Engineer: The target is a DUF2185 domain-containing protein from Actinokineospora alba: MGAMKSKPKPSRKVYTTKPVVEGERVVWVCHDEDGDWQFFGETYVCEDDGRIIHLGHLLDQDESLRQVLHMPIGFAATRNDETSGWDIAPYEEDDDDEED

The starting antibody Fv is: VH: QVQLQQSGTELKKPGASVKISCKATGYDIEYYPVEWIKQRPGHGLEWIGEILAISGRTNYNENFKGKATFTANTSSNTVYMQLSSLTSEDSAVYYCARLGYLRKQTYWGQGTLVTVSA VL: DIVMTQSQKFMSTSVGDRVSVTCKASQNILSNLAWYQEKPGQSPKTLIYSATNRASGVPDRFTGSASGTDFTLTITNVQSEDLAEYFCQQLYDDVLTFGGGTKLEIK

Folding the sequences together gives this model.
Amino acid sequence: MGAMKSKPKPSRKVYTTKPVVEGERVVWVCHDEDGDWQFFGETYVCEDDGRIIHLGHLLDQDESLRQVLHMPIGFAATRNDETSGWDIAPYEEDDDDEED
Amino acid sequence: QVQLQQSGTELKKPGASVKISCKATGYDIEYYPVEWIKQRPGHGLEWIGEILAISGRTNYNENFKGKATFTANTSSNTVYMQLSSLTSEDSAVYYCARLGYLRKQTYWGQGTLVTVSA
Amino acid sequence: DIVMTQSQKFMSTSVGDRVSVTCKASQNILSNLAWYQEKPGQSPKTLIYSATNRASGVPDRFTGSASGTDFTLTITNVQSEDLAEYFCQQLYDDVLTFGGGTKLEIK
């Protein structure tokens, strides 16, 4: 996958979880192979807790997320808390079996 | 089940305004943008814009800035689109829609026909 | 804005045939493409998401495929109920755009 040149704008729809939308800090960010951005907190959630919001909503809650928006496709960032730095590395996806 | 129920057909004169409602059931509008789409015969589908109720953020297609205004009432789980200064070019079917998580299927309202004629 | 082009506005076919509806994006959109079916008097229905995945309840005679910026919806064993207009839509950009639509008539 080629890298994206520009950072996502605040109007970009992004994927997150209900706890994050409600204020839980983000500790995991992924720019996935489809070009989507995912922002997850510490709370383990199921798909029913998935949400779509605008990037600007998350930036208003936590401006430090700007530090990872340069990640090209295929990278993820993790941290322990809002005061730690981000550990940015290629995201390795699990092998998927296609089942019909 | 996610469902979007829109208000009914509108007959309007040029210069009037119209407000279309979109009531969601099966999910909370605070946590997913509601998309608005215009369909004119022979012109296909145009994205008008969107509103995310929890933040109040709106995004408008440039072609609809000044024409469309979005609002939401979270207690009734309903979003609204107002179209102002109606002309015959505004005669169309208008849809509300919600995109699926991780681009899965989109959920469409049944559509609202707006007819503008003298 | 990303322009989505469906070059054929009308197509005519017969029950049992194979037909392909095409859509071209003006730039790379990865797999961020949906196909919708709009039957007369009904709202649009998602057929295909992420370029190739069938939505729930969609018969397997509908398939989506992609090559670069060229996207194809293929209908095999066409049925009379497939009389509809078919639209592509890109979901890559913040500004969502649709193809102009292709009306499929069944002889």

How does it sit?

Analyst: The heavy chain covers the target strand from G50 to H54 and the helix beyond, while heavy-chain E35 and E50 form salt bridges with target K13. The light chain reaches target loops around S11 and D34. Numbering runs sequentially along each chain. All structures and binding effects here are computed, so experiments might disagree.

Engineer: With that design as the reference, what do heavy-chain E35P and R57I do?

Analyst: They give a predicted loss. Proline gives up the salt bridge to target K13. Isoleucine, in CDR-H2, still touches target H54 but loses arginine's salt bridge to D60 and hydrogen bond to the G56 backbone. Either change could be responsible.

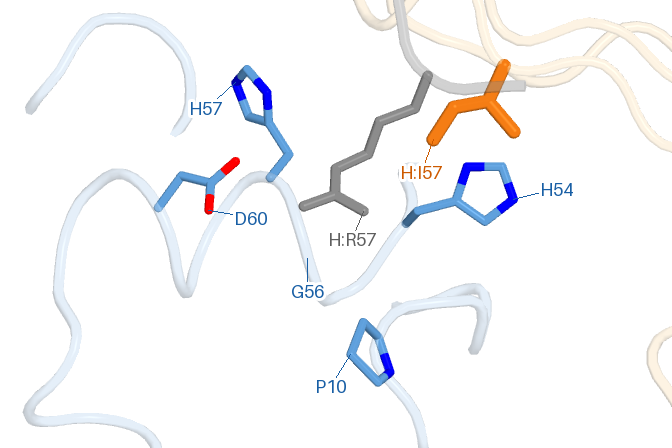
Heavy-chain R57I near target H54, G56 and D60, with the old side chain gray, the new one orange and target residues blue. Only one of the repeated predictions is pictured each time, with dashes for its possible hydrogen bonds; only those that persist from model to model count as bonds in the text.

Engineer: What about heavy-chain Y101S, in CDR-H3?

Analyst: A loss is predicted. Tyrosine lies against target Y15, G50 and R51 and hydrogen-bonds to the T16 backbone. Serine only grazes target Y15 and I52, and is probably too small to replace the ring.

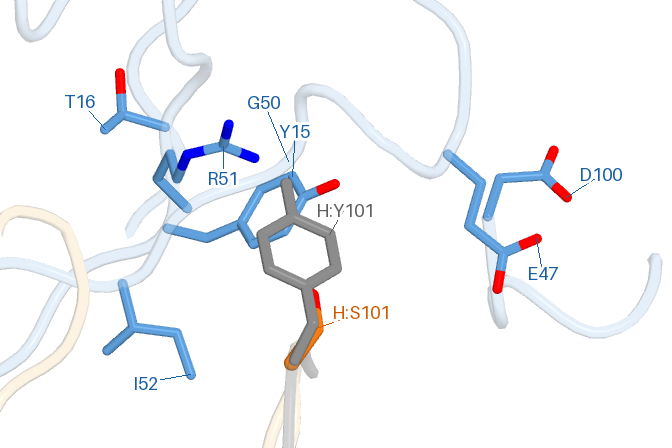
Heavy-chain Y101S with target Y15, T16, G50 and R51.

Engineer: And light-chain N32H, in CDR-L1?

Analyst: That brings a predicted gain and becomes the reference. Both asparagine and histidine hydrogen-bond to the backbone of target D34. Light-chain D94 gains packing against target S11, but other contacts disappear, including heavy-chain E35's salt bridge, so the cause is unclear.

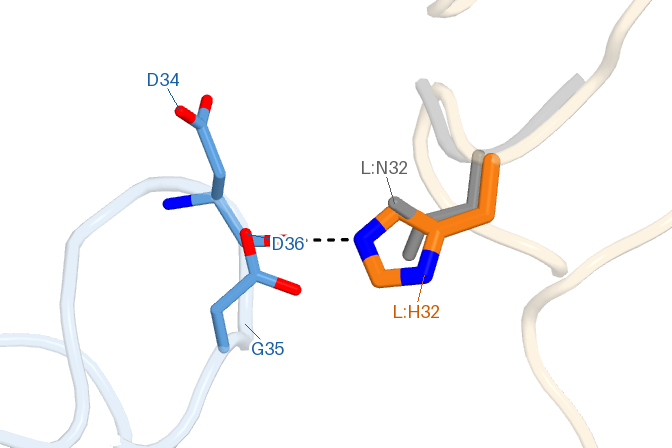
Light-chain N32H beside target D34, G35 and D36.

Engineer: How does heavy-chain Y32K, in CDR-H1, fare?

Analyst: It suffers a large predicted loss. Tyrosine rests on target R51 and I52 and hydrogen-bonds to the G50 backbone. Lysine replaces all that with a positive charge near target R51. Repulsion plausibly unsettles this patch, where heavy-chain P33 and L52 also lose contacts.

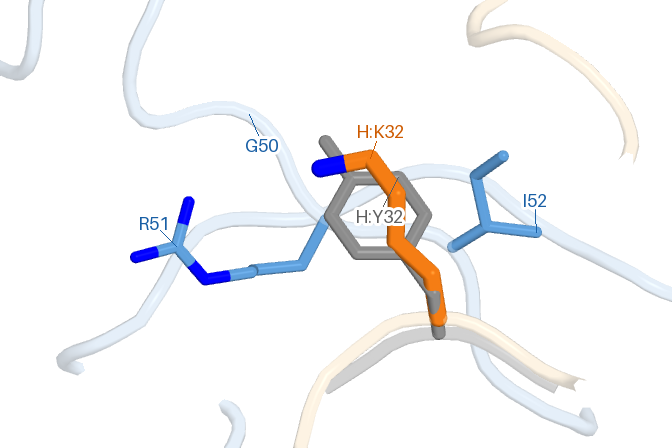
Heavy-chain Y32K beside target G50, R51 and I52.

Engineer: What happens with light-chain D94E, in CDR-L3?

Analyst: Predicted binding is about the same, so the reference stays. Aspartate hydrogen-bonds to target S11 and the R12 backbone. The longer glutamate touches both residues without those bonds, which suggests they are dispensable when the negative charge remains.

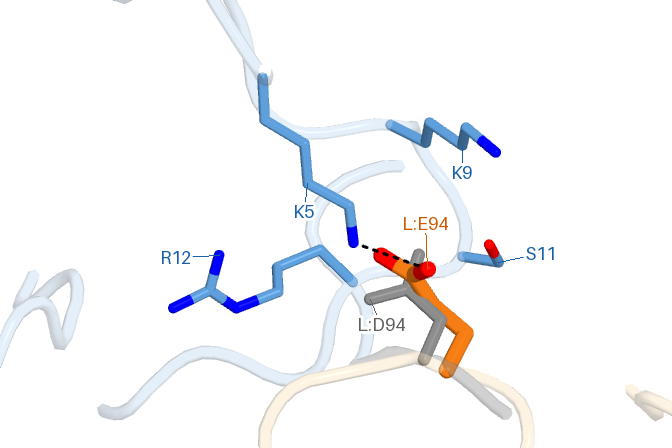
Light-chain D94E near target K9, S11 and R12.

Engineer: Suppose heavy-chain L99Y comes with light-chain D94H?

Analyst: The predicted loss is large. Leucine in CDR-H3 sits against target K13, which the bulkier tyrosine hardly reaches. Histidine still touches target S11 but lacks aspartate's hydrogen bonds. Heavy-chain R57 also lets go of target G56 and D60. This mutant cannot separate the two changes.

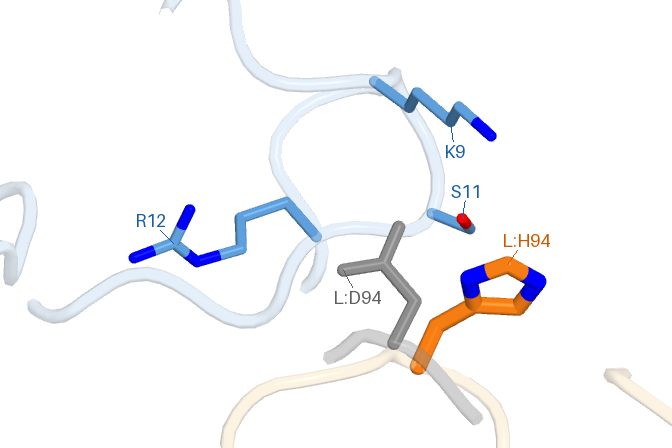
Light-chain D94H with target K9, S11 and R12.

Engineer: How about heavy-chain Y31S and L52K?

Analyst: This pair shows a large predicted loss. In the reference, tyrosine contacts target K18, V21, E22 and R51, while leucine covers I53 and H54. The mutant cannot be placed reliably, so its contacts are unknown. Removing packing from both CDR-H1 and CDR-H2 may be too costly.

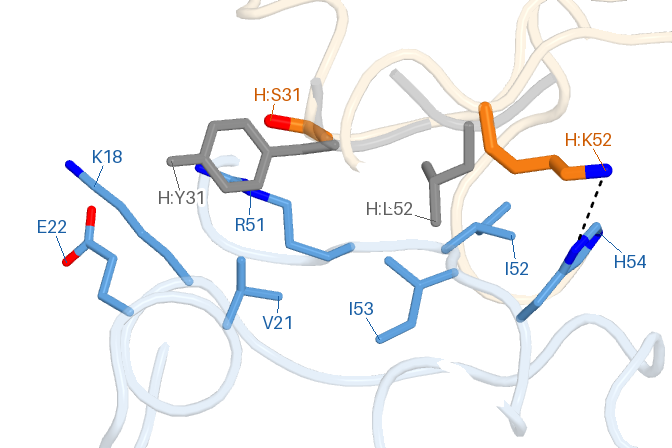
Heavy-chain Y31S and L52K with target V21, E22, R51, I53 and H54.

Engineer: And heavy-chain Y32F with light-chain L96F?

Analyst: The prediction hardly moves, and neither is kept. Heavy-chain F32 preserves the packing against target R51 and I52 but has no hydroxyl to bond with G50. Light-chain F96 meets target K13 more fully than leucine does. The effects may be small or may cancel.

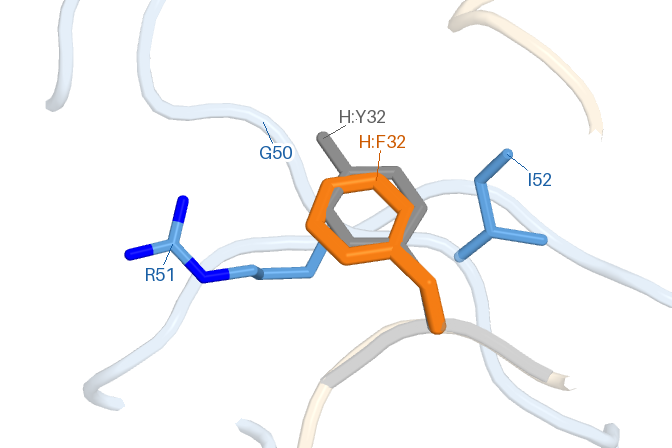
Heavy-chain Y32F near target G50, R51 and I52.

Engineer: What do heavy-chain Y32G and S55D do?

Analyst: They yield a predicted gain, and both enter the reference. Glycine surrenders the ring's contacts and just brushes target I52. In CDR-H2, aspartate packs against and hydrogen-bonds to target H57, which serine scarcely touches. An acid suits histidine's hydrogen-bond donor, and glycine may let the loop resettle, but neither is tested alone.

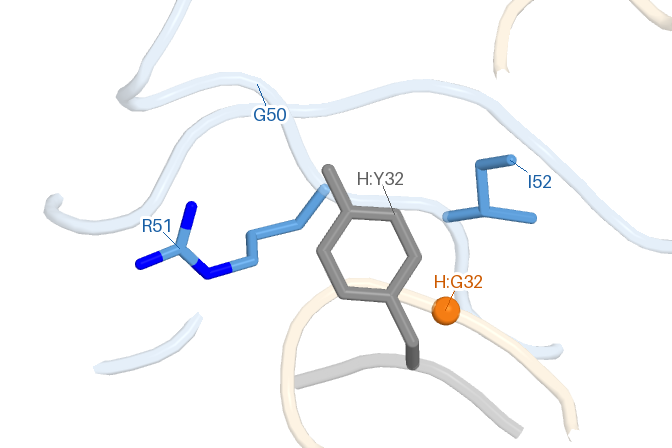
Heavy-chain Y32G with target G50, R51 and I52.

Engineer: What about heavy-chain Y31F?

Analyst: It comes out level in the prediction, so tyrosine stays. Packing against target R51 goes, but the backbone-to-backbone hydrogen bond with target I52 survives. The hydroxyl appears unnecessary here.

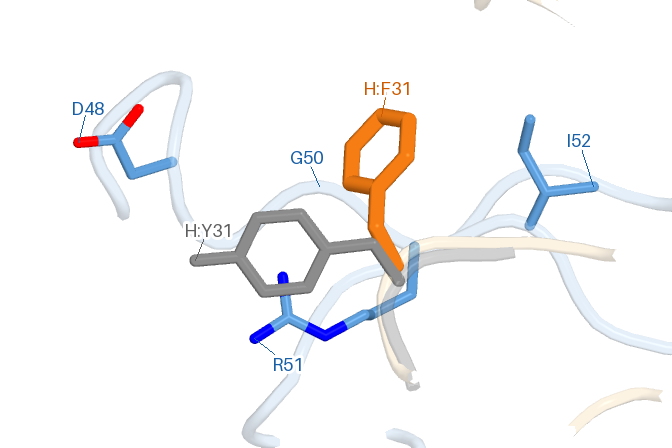
Heavy-chain Y31F near target D48, R51 and I52.

Engineer: And heavy-chain T58N, in CDR-H2?

Analyst: A large loss is predicted. Either residue only skims target H54, so direct contact does not explain it. Nearby, heavy-chain D55 trades its hydrogen bond with target H57 for one to the H54 backbone, and heavy-chain N59 leaves target S11. Branched threonine may help hold the loop's shape.

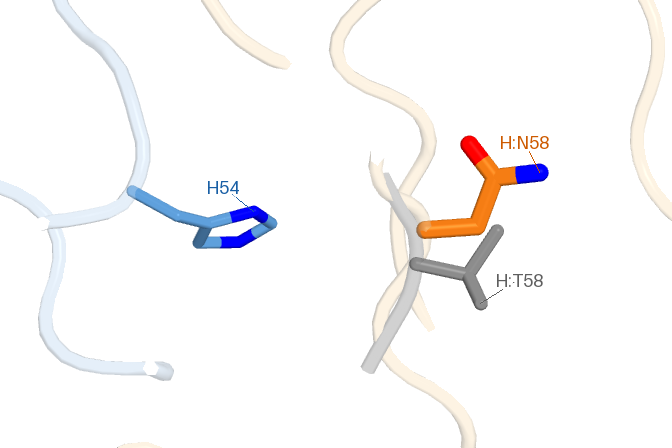
Heavy-chain T58N beside target H54.

Engineer: What does light-chain D94H do alone?

Analyst: It produces a predicted loss. In the current reference, aspartate forms a salt bridge with target K9 and a hydrogen bond with S11, whereas histidine keeps only a faint contact with S11. Since glutamate is tolerated, negative charge seems to be what matters.

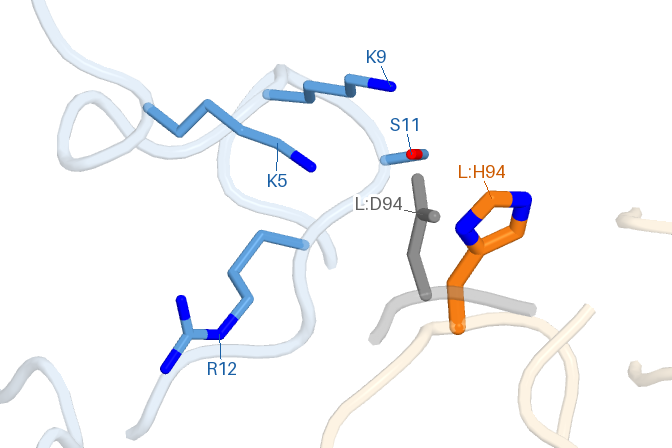
Light-chain D94H beside target K5, K9, S11 and R12.

Engineer: How do heavy-chain I54Y and light-chain D93N fare?

Analyst: Together they register a predicted loss. Tyrosine keeps isoleucine's contact with target V21, adds a hydrogen bond to its backbone and reaches H57. Asparagine loses aspartate's marginal contact with target K9. Removing a charge near that lysine could cost something, as could fitting in the ring. Added contacts do not guarantee improvement.

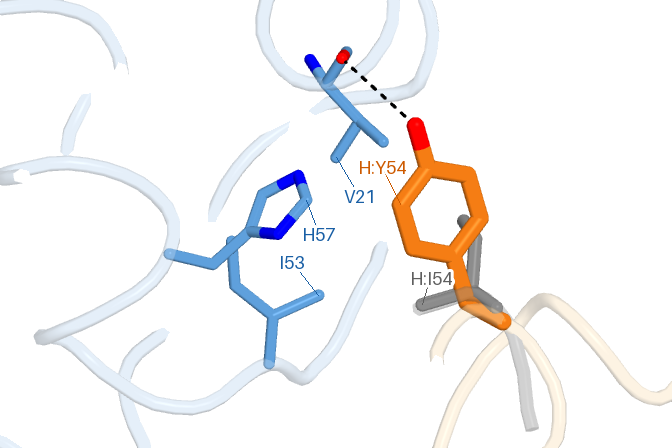
Heavy-chain I54Y with target V21, I53 and H57.

Engineer: What about heavy-chain Y101W with R103V?

Analyst: The result is a predicted gain, and this mutant becomes the reference. Tyrosine lies against target Y15, G50 and I52, while tryptophan merely grazes Y15. Valine drops arginine's salt bridge to target D36 and finds no lasting partner. These thinner contacts do not explain the gain, and neither change can take sole credit.

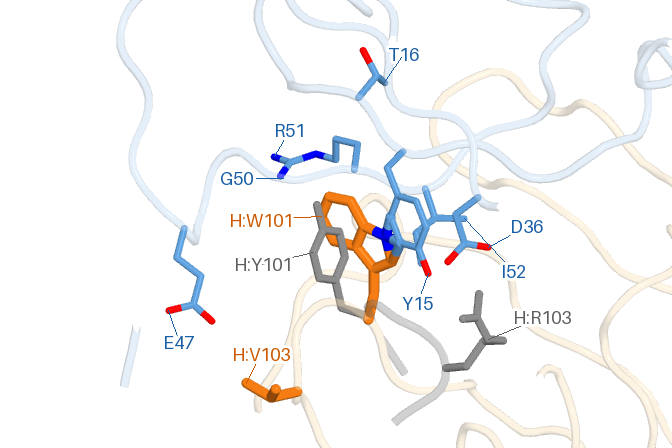
Heavy-chain Y101W and R103V with target Y15, D36, G50 and I52.

Engineer: And heavy-chain V103P?

Analyst: Neither gain nor loss is predicted, so valine stays. Neither residue holds a steady target contact, which may be why this CDR-H3 position tolerates rigid proline.

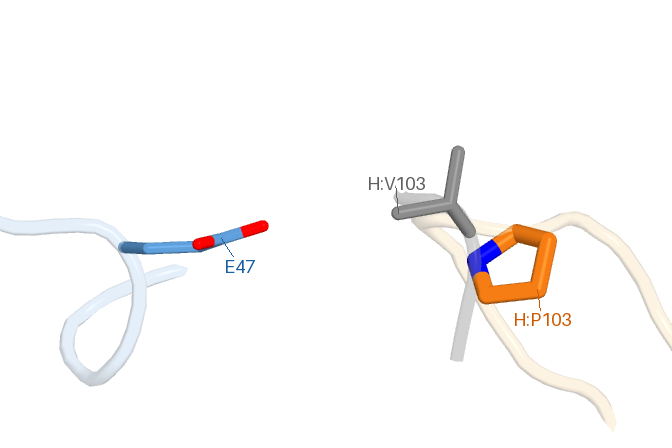
Heavy-chain V103P with target E47.

Engineer: What happens with heavy-chain G32D and light-chain L30Y?

Analyst: Predicted binding is essentially unchanged, and the reference stands. Aspartate, like glycine, hardly meets target I52. Tyrosine settles against target D34, G35 and I73, which leucine only brushes. That may be offset elsewhere, as heavy-chain Y31 loses its backbone bond to target I52 and light-chain D94 its salt bridge to target K9.

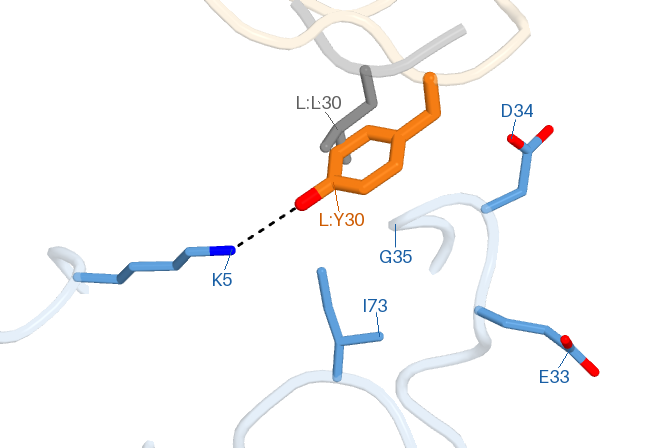
Light-chain L30Y near target D34, G35 and I73.

Engineer: Which design is best overall?

Analyst: The one carrying light-chain N32H and heavy-chain Y32G, S55D, Y101W and R103V. It shows a large predicted gain over the start, with a confidently modelled interface: VH: QVQLQQSGTELKKPGASVKISCKATGYDIEYGPVEWIKQRPGHGLEWIGEILAIDGRTNYNENFKGKATFTANTSSNTVYMQLSSLTSEDSAVYYCARLGWLVKQTYWGQGTLVTVSA VL: DIVMTQSQKFMSTSVGDRVSVTCKASQNILSHLAWYQEKPGQSPKTLIYSATNRASGVPDRFTGSASGTDFTLTITNVQSEDLAEYFCQQLYDDVLTFGGGTKLEIK

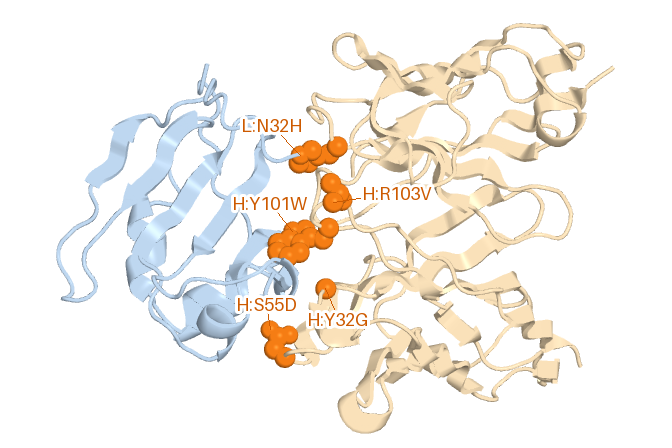
The final complex, with the target pale blue, the binder pale orange and side chains that differ from the start as orange spheres.

Engineer: So what does this target want from a binder?

Analyst: The predictions favor aromatic and nonpolar packing along target R51 to H54, supplied by heavy-chain Y31, P33, L52 and I54, with a backbone hydrogen bond to target I52. Around that they favor complementary charges: heavy-chain E50 at target K13, heavy-chain R57 at target D60, and acids at light-chain 93 and 94 near target K9. Heavy-chain D55 hydrogen-bonds to target H57, and light-chain H32 to target D34 and D36.

They also favor keeping threonine at heavy-chain 58 and an aromatic ring at 101, while 103 needs no charge. Heavy-chain 32 can be small, at least alongside heavy-chain D55. The clearest things to avoid, each a predicted loss on its own, are lysine at heavy-chain 32 beside target R51, asparagine at heavy-chain 58, serine at heavy-chain 101 and histidine at light-chain 94.